The binder covered a surface of a PIN domain-containing protein from Bacillales where helices lie beside the edge of a β-strand. The helices presented aromatic and aliphatic side chains bordered by charged ones, while the strand offered backbone groups for hydrogen bonding.

Target sequence: MSRCKEEEIIFDTMREADVWADSIANEMYGRLYDSYSTPDYKIAYALAFRLAAIENCRVYTKDENAENKYKVYAAFDDSNS

Starting binder: SKEVEIRPRPGSKRYKRLARIFDRIMALIDELEGGNEEVKEELDEAEDEFAEEFQEFRKELEAEEQQ

Structure prediction before any mutation:
């Protein structure tokens, strides 16, 4: 059983989020991520946009106005269902 | 606040616009990294435009979930 983790990811640019999403697409077989939080809402949106294009990746966003935390949740299927 | 599932919509005008803005952002970052500092304001504007367009896309997806 995969454990879900909450991580705070800090990217300086949308390119870094793009590169990270590509890295995850190549390595995420069988992984489950709970959430990624960032203080920069524009980068969170870029991350969600890029992750959502990955097959077998379900992506959710939630705006949390308190503390300027913007969450991107990603769940990667490791089965055909 | 509600969690909204983000899904690609290749046939959607808004999703296509998001993709175009994102490609433009990547090109502007390339220019900035190549030494063209004149694009900084244009890059900031494109990033704002992407975020605004994404918020509208998110609203559309949320409305679809309620159907």
């Amino acid at each position: 059983m995969s454990r879900c983790k909450e991580e705070e990811i800090i990217f300086d640019t949308m390119r870094e989020a793009d590169v990270w999403a590509d890295s995850i697409a190549n390595e995420m077989y069988g992984r489950l991520y709970d959430s990624y939080s960032t203080p920069d809402y524009k980068i969170a949106y870029a991350l969600a946009f890029r992750l959502a294009a990955i097959e077998n990746c379900r992506v959710y966003t939630k705006d949390e106005n308190a503390e300027n935390k913007y969450k991107v949740y990603a769940a990667f299927d490791d089965s055909n269902s | 606040s509600k969690e909204v599932e983000i899904r690609p919509r290749p046939g959607s005008k808004r999703y296509k616009r998001l993709a175009r803005i994102f490609d433009r952002i990547m090109a502007l970052i390339d220019e900035l990294e190549g030494g063209n500092e004149e694009v900084k304001e244009e890059l900031d504007e494109a990033e704002d435009e992407f975020a605004e367009e994404f918020q509208e896309f998110r609203k559309e997806l949320e409305a679809e979930e309620q159907q």

All structures and outcomes here were computational predictions, untested by experiment.

The binder's N-terminal loop ran along that strand, its Val4 and Ile6 pairing with the backbone of target Thr61 and Val59. Its first helix crossed target Met14, Arg15 and Phe49, and its second lay over target Tyr41, Lys42, Tyr45 and Phe49. Each candidate was made from, and compared with, the best design so far, called the reference.

## Candidate 1

With Glu5Lys and Glu47Leu, the design was predicted to bind about as well as the start, which remained the reference. In the loop, Lys5 still lay against target Tyr60 but lost the glutamate's salt bridge to target Arg58. In the second helix, Leu47 touched target Lys42 instead of Met14. The salt bridge seemed dispensable, unless the changes offset each other.

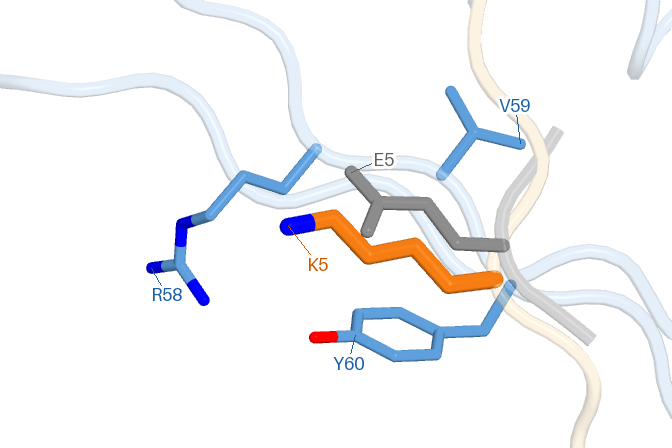
Glu5Lys beside target Arg58, Val59 and Tyr60, with the old side chain gray, the new one orange and target residues blue. In every panel, a dashed line is a polar contact in that particular model; the discussion ignores those that don't recur across predictions.

## Candidate 2

Ile6Leu with Leu18Tyr was expected to be a weaker binder and was set aside. Binder Ile6 had rested on target Ala52, Val59 and Thr61; leucine preserved the backbone hydrogen bond but shifted its packing to target Ala48. Position 18, in the first helix, met target Phe49 either way. The β-branched isoleucine may have fitted better between strand and helix, though the bulkier tyrosine could also have contributed.

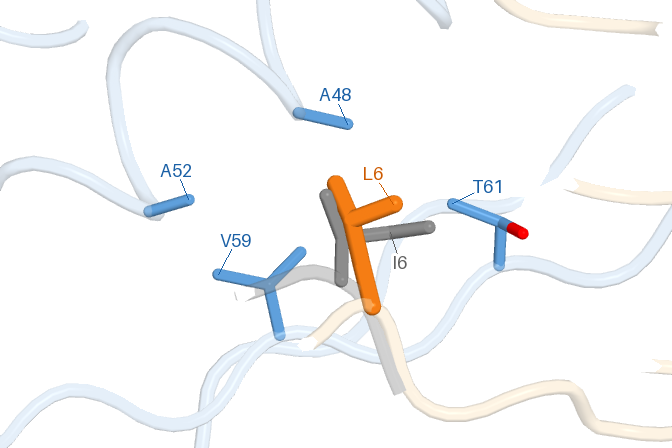
Ile6Leu among target Ala48, Ala52, Val59 and Thr61.

## Candidate 3

Ile29Met and Phe50Lys gave a design predicted to bind more weakly, and neither was kept. Met29 stayed against target Arg15, as isoleucine had. Binder Phe50 had sat on target Tyr45, Ala46 and Phe49, whereas lysine left that patch for a salt bridge with target Asp18. The ion pair probably could not repay the lost hydrophobic packing.

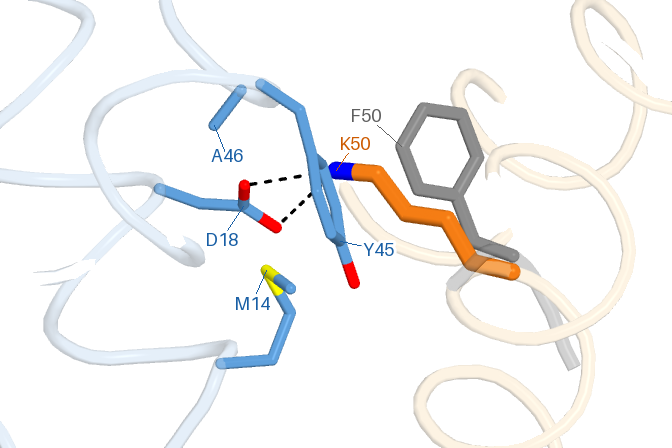
Phe50Lys near target Met14, Asp18, Tyr45 and Ala46, with the old binder laid onto the new pose.

## Candidate 4

Combining Phe50Val and Phe54Tyr was expected to make a far weaker binder, so the reference stood. Both phenylalanines had projected from the second helix onto target Tyr45 and Phe49. The variant could not be placed reliably, leaving its contacts unknown. Valine covers less surface and tyrosine adds a hydroxyl that is costly to bury, so either might have been responsible.

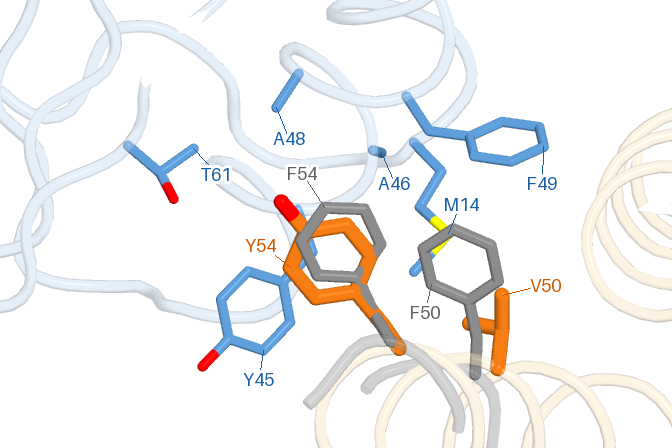
Phe50Val and Phe54Tyr with target Met14, Tyr45, Ala46, Ala48, Phe49 and Thr61.

## Candidate 5

The design carrying Ile25Gly, Glu33Leu and Phe50Tyr was predicted to bind much more weakly and was dropped. Its position on the target was uncertain. Glycine removed a side chain that had touched target Met14 and may have loosened the first helix, leucine could not reproduce the salt bridge to target Arg15, and tyrosine added polarity to a ring that had faced a hydrophobic patch.

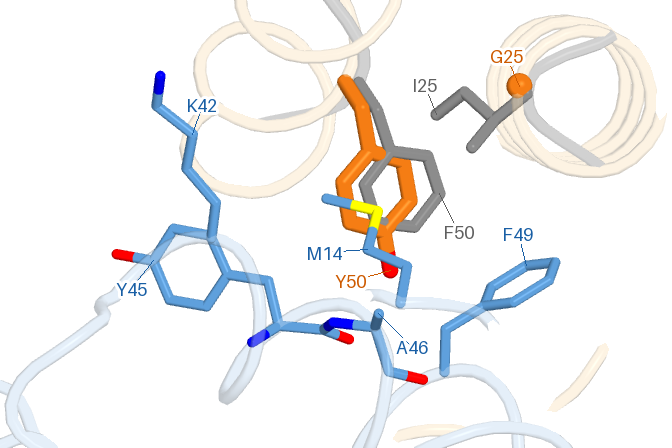
Phe50Tyr and Ile25Gly near target Met14, Tyr45 and Phe49, with the variant laid onto the earlier pose.

## Candidate 6

Phe22Val and Glu47Met left predicted binding essentially unchanged and were not adopted. From the first helix, Phe22 had touched target Asp18, Ala46, Phe49 and Arg50; valine retained Phe49 and Arg50. Binder Met47 reached beyond target Met14 to Lys42 and Ile43, so its broader packing may have compensated for the missing ring.

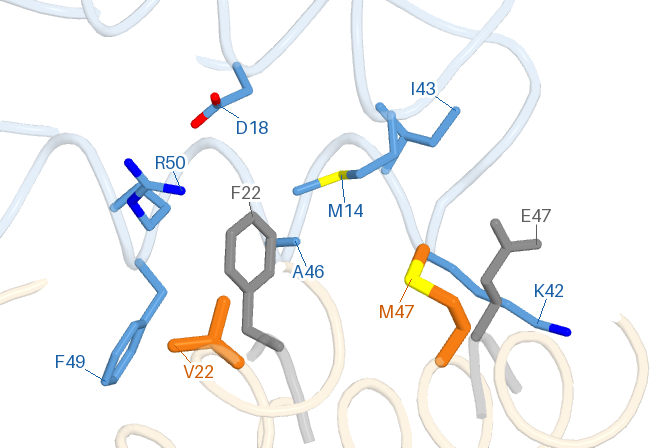
Phe22Val and Glu47Met with target Met14, Lys42, Ile43, Phe49 and Arg50.

## Candidate 7

Glu5Arg plus Phe22Tyr was expected to be neither a stronger nor a weaker binder, leaving the reference in place. Arg5 lay against target Arg58 and Tyr60 without the former salt bridge. Tyr22 hydrogen-bonded to target Asp18 while staying on Ala46, Phe49 and Arg50. A nearby carboxylate plausibly made the hydroxyl acceptable here.

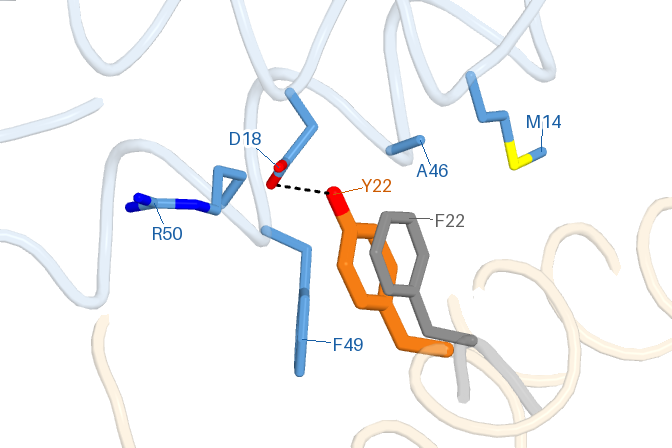
Phe22Tyr beside target Asp18, Ala46, Phe49 and Arg50.

## Candidate 8

After Glu3Ala and Glu47Tyr, the design was predicted to bind much like the reference, which was retained. Alanine gave up most of the glutamate's packing against target Lys62 and Tyr73. Binder Tyr47 spread over target Met14, Lys42 and Ile43, while binder Met26 lost its hold on target Arg15. Gains and losses may have cancelled, or each may have mattered little.

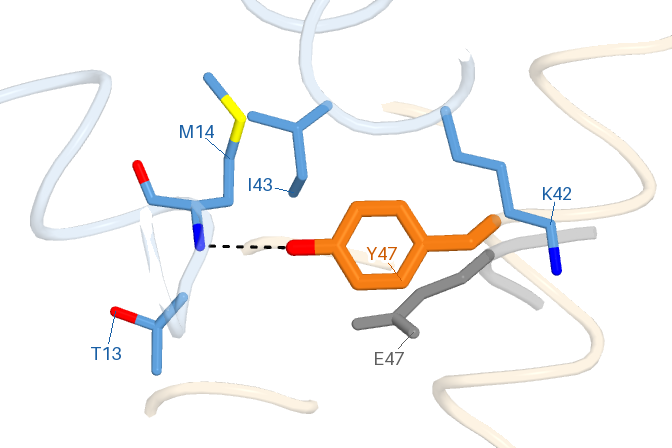
Glu47Tyr with target Thr13, Met14, Lys42 and Ile43.

## Candidate 9

Ile6Leu, Phe22Ala and Phe54Trp together were expected to give a weaker binder and went no further. Leu6 again packed toward the target helix, on Ala48, Phe49 and Ala52, instead of against the strand. Ala22 reached only target Ala46, and Trp54 added target Tyr41 to its neighbours. Both Leu6 designs had now fared poorly, but the lost ring at 22 or the larger one at 54 could also explain this result.

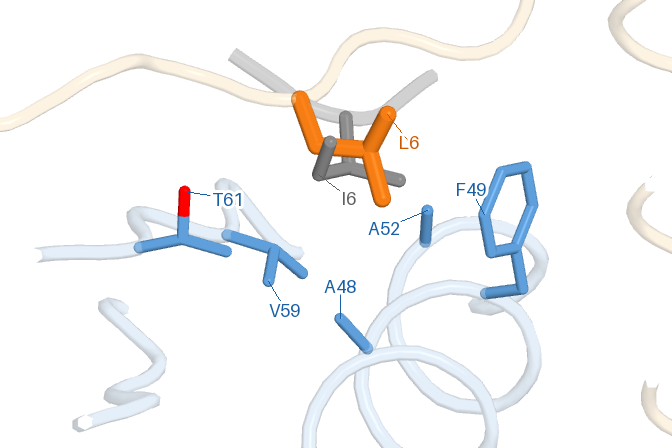
Ile6Leu with target Ala48, Phe49, Ala52, Val59 and Thr61.

## Candidate 10

With Lys2Glu, Glu5Lys and Phe50Tyr, the design was predicted to bind more weakly and was discarded. Position 2 stayed peripheral, and Lys5 lost the salt bridge as in candidate 1. Tyr50 retained the ring's packing, added target Met14 and hydrogen-bonded to the backbone of target Tyr45, but binder Gln55 lost its own hydrogen bond to that residue. Since Lys5 had been tolerated earlier, suspicion fell on the hydroxyl disturbing the second helix's fit, although it was not tested alone.

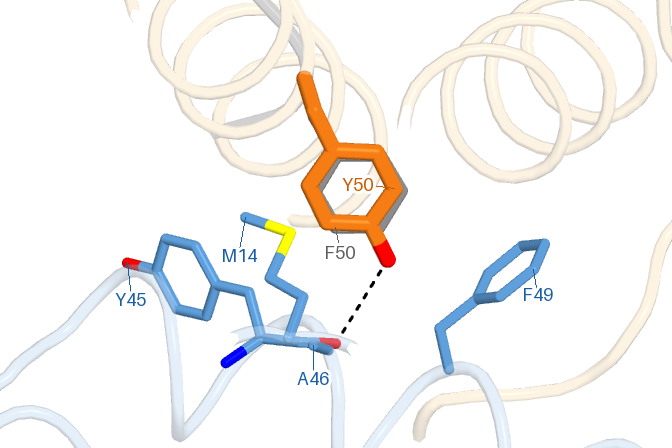
Phe50Tyr against target Met14, Tyr45, Ala46 and Phe49.

## Candidate 11

Glu3Ile and Leu18Thr made no clear difference to predicted binding, and the reference stayed. Ile3 lay on target Tyr60 and Lys62 rather than Lys62 and Tyr73. Thr18 still met target Phe49, now joined by binder Ala19. Both positions appeared able to accept a different polarity while keeping contact.

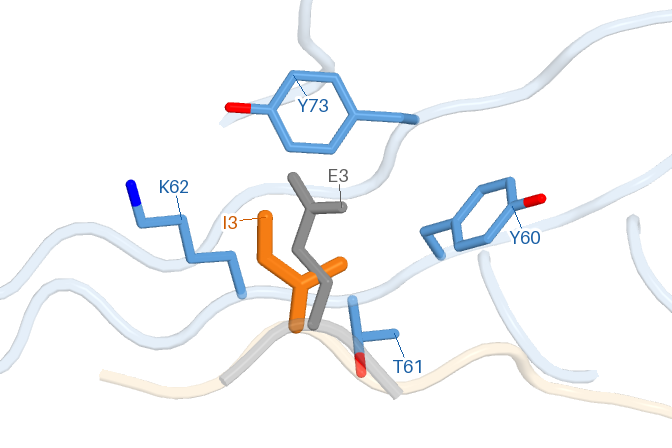
Glu3Ile beside target Tyr60, Thr61, Lys62 and Tyr73.

## Candidate 12

Ile6Gln, Phe22Glu and Phe54Leu produced what was expected to be a much weaker binder, and none was retained. No dependable binding arrangement emerged. Judging from the reference, polar groups replaced hydrophobic ones beside target Ala52 and Phe49, Glu22 risked repulsion from target Asp18, and Leu54 removed a ring from target Tyr45. Their shares of the loss could not be separated.

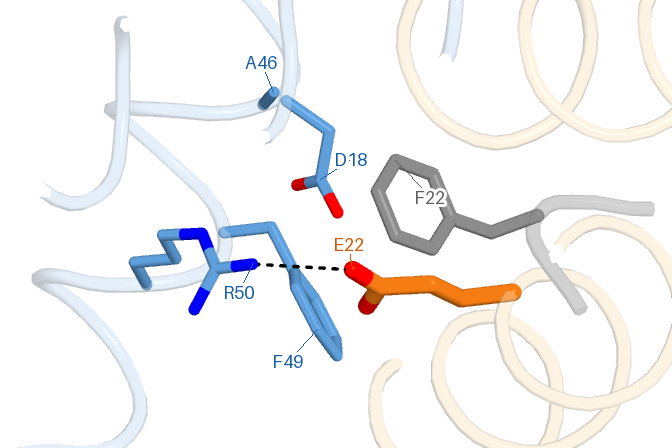
Phe22Glu with target Asp18, Ala46, Phe49 and Arg50.

## Candidate 13

The combination of Ser1Gly, Phe22Tyr and Ile25Val was predicted to bind about as tightly as the reference and did not replace it. Gly1 lost serine's hydrogen bond to the backbone of target Asp63, Tyr22 again bonded to target Asp18, and Val25 maintained contact with target Met14. The hydrophobic packing was largely conserved, which probably explained the similar outcome.

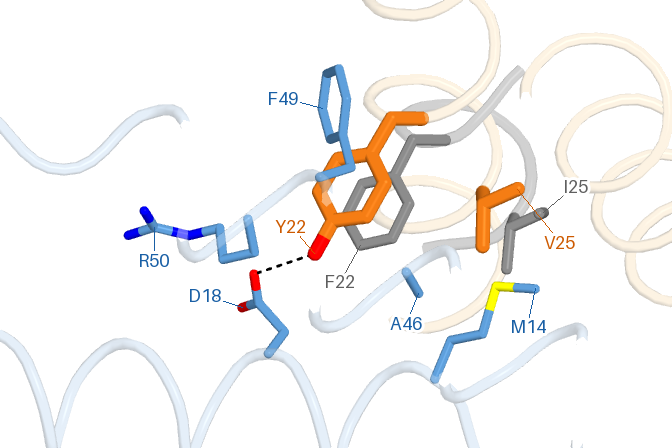
Phe22Tyr and Ile25Val near target Met14, Asp18, Ala46, Phe49 and Arg50.

## Candidate 14

Ser1Gly paired with Gln55Arg was expected to be a comparable binder, so the start remained the reference. In the second helix, Arg55 preserved glutamine's packing and hydrogen bond with target Tyr45 and extended to target Tyr41. Gly1 again lost the bond to target Asp63, which might have masked a small benefit.

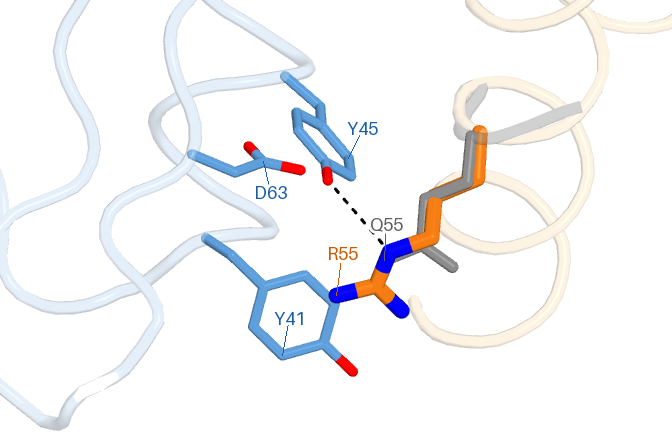
Gln55Arg with target Tyr41, Tyr45 and Asp63.

## Candidate 15

Given Glu3Leu, Ile6Arg and Ala51Val, the design was predicted to bind far more weakly and was rejected. Its placement was too uncertain to read contacts from. Position 3 had tolerated alanine and isoleucine, so the likelier causes were a long, charged Arg6 in the niche by target Ala52 and Val59, or Val51 crowding target Tyr41 and Lys42.

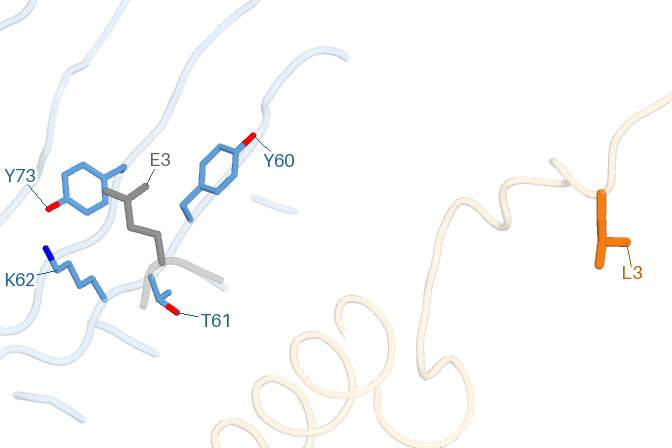
Glu3Leu near target Tyr60, Lys62 and Tyr73, with the variant laid onto the earlier pose.

## Candidate 16

Lys2Pro, Ile25Met and Gln55Arg yielded a design predicted to bind more tightly, which became the reference. Arg55 again engaged target Tyr41 and Tyr45, and the binder's own Arg58 now lay against Tyr45 and hydrogen-bonded to it. Arginine suits tyrosine because it can both cover the ring and donate to the hydroxyl. Pro2, like lysine, only grazed the target but may have stiffened the loop, while Met25 left target Met14 and merely brushed Ala46. Since Arg55 had brought no gain alongside Gly1, no single change could be credited.

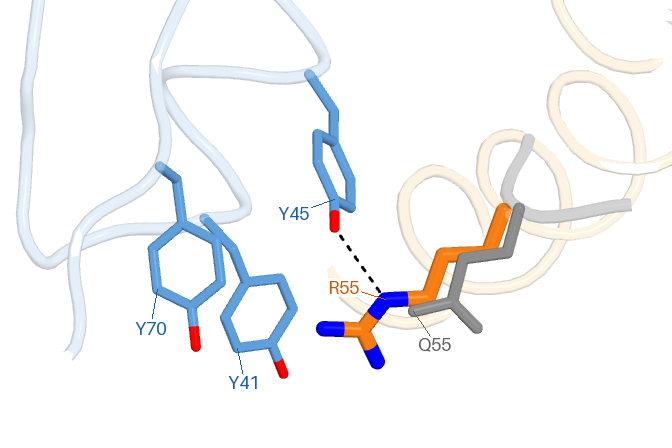
Gln55Arg beside target Tyr41, Tyr45 and Tyr70.

## Candidate 17

Adding Met25Val and Glu33Lys to that reference was expected to make a stronger binder, and both were kept. Val25 restored packing on target Met14; binder Met26 regained Met14 and its backbone hydrogen bond with target Arg15, and binder Phe22 returned to target Asp18. Glu33 had already ceased to touch the target consistently, and lysine made no lasting contact either. The compact valine may have reseated the first helix, although a longer-range effect of the charge reversal remained possible.

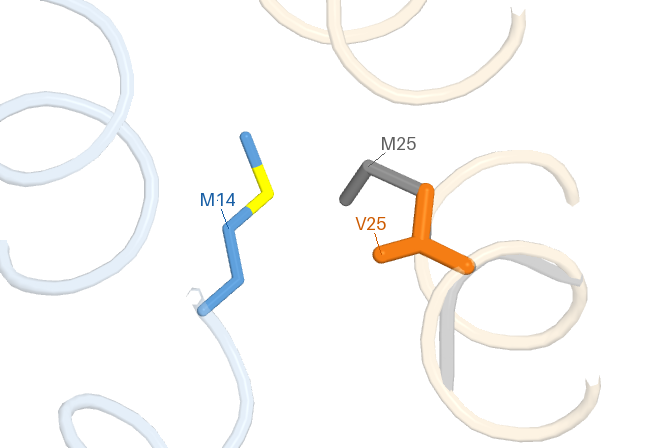
Met25Val against target Met14, with the old binder laid onto the new pose.

## The resulting design

Candidate 17 was the best overall. It differed from the start by Lys2Pro, Ile25Val, Glu33Lys and Gln55Arg and was predicted to bind far more tightly, with a confidently modelled interface.

Final binder: SPEVEIRPRPGSKRYKRLARIFDRVMALIDELKGGNEEVKEELDEAEDEFAEEFREFRKELEAEEQQ

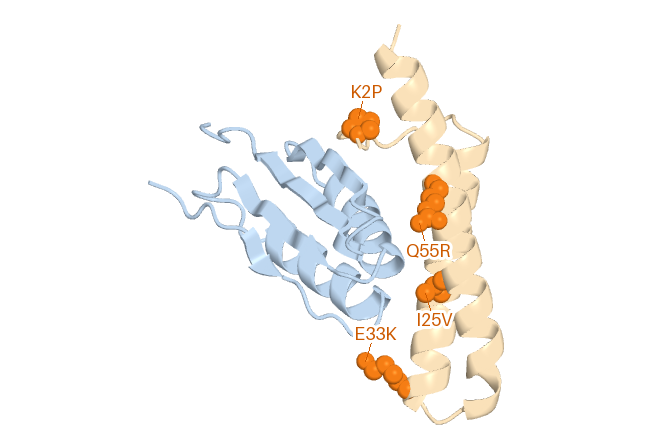
The final complex, with the target pale blue, the binder pale orange and side chains that differ from the start as orange spheres.

## What the predictions favored

The predictions favored hydrophobic cover over target Tyr45, Ala46 and Phe49, supplied by binder Phe50 and Phe54, and a loop paired with the target strand, with Ile6 tucked beside target Ala52. Every candidate altering binder position 6, 50 or 54 fared worse, though always with accompanying changes. Binder position 22 accepted phenylalanine, tyrosine or valine against target Phe49 and Arg50.

Around that core, the best design placed a compact Val25 and Met26 on target Met14, and Arg55 and Arg58 on target Tyr45. Binder Asp30 and Asp48 formed salt bridges with target Arg15 and Lys42, but were never varied. Binder positions 1, 3, 5 and 47 appeared permissive, and extra contacts at 47 brought no evident gain.

The predictions argued against leucine or polar residues at binder position 6, against shrinking, charging or hydroxylating Phe50, and against replacing Phe54. More tentatively, they disfavored alanine or glutamate at 22, glycine at 25 and added bulk at Ala51.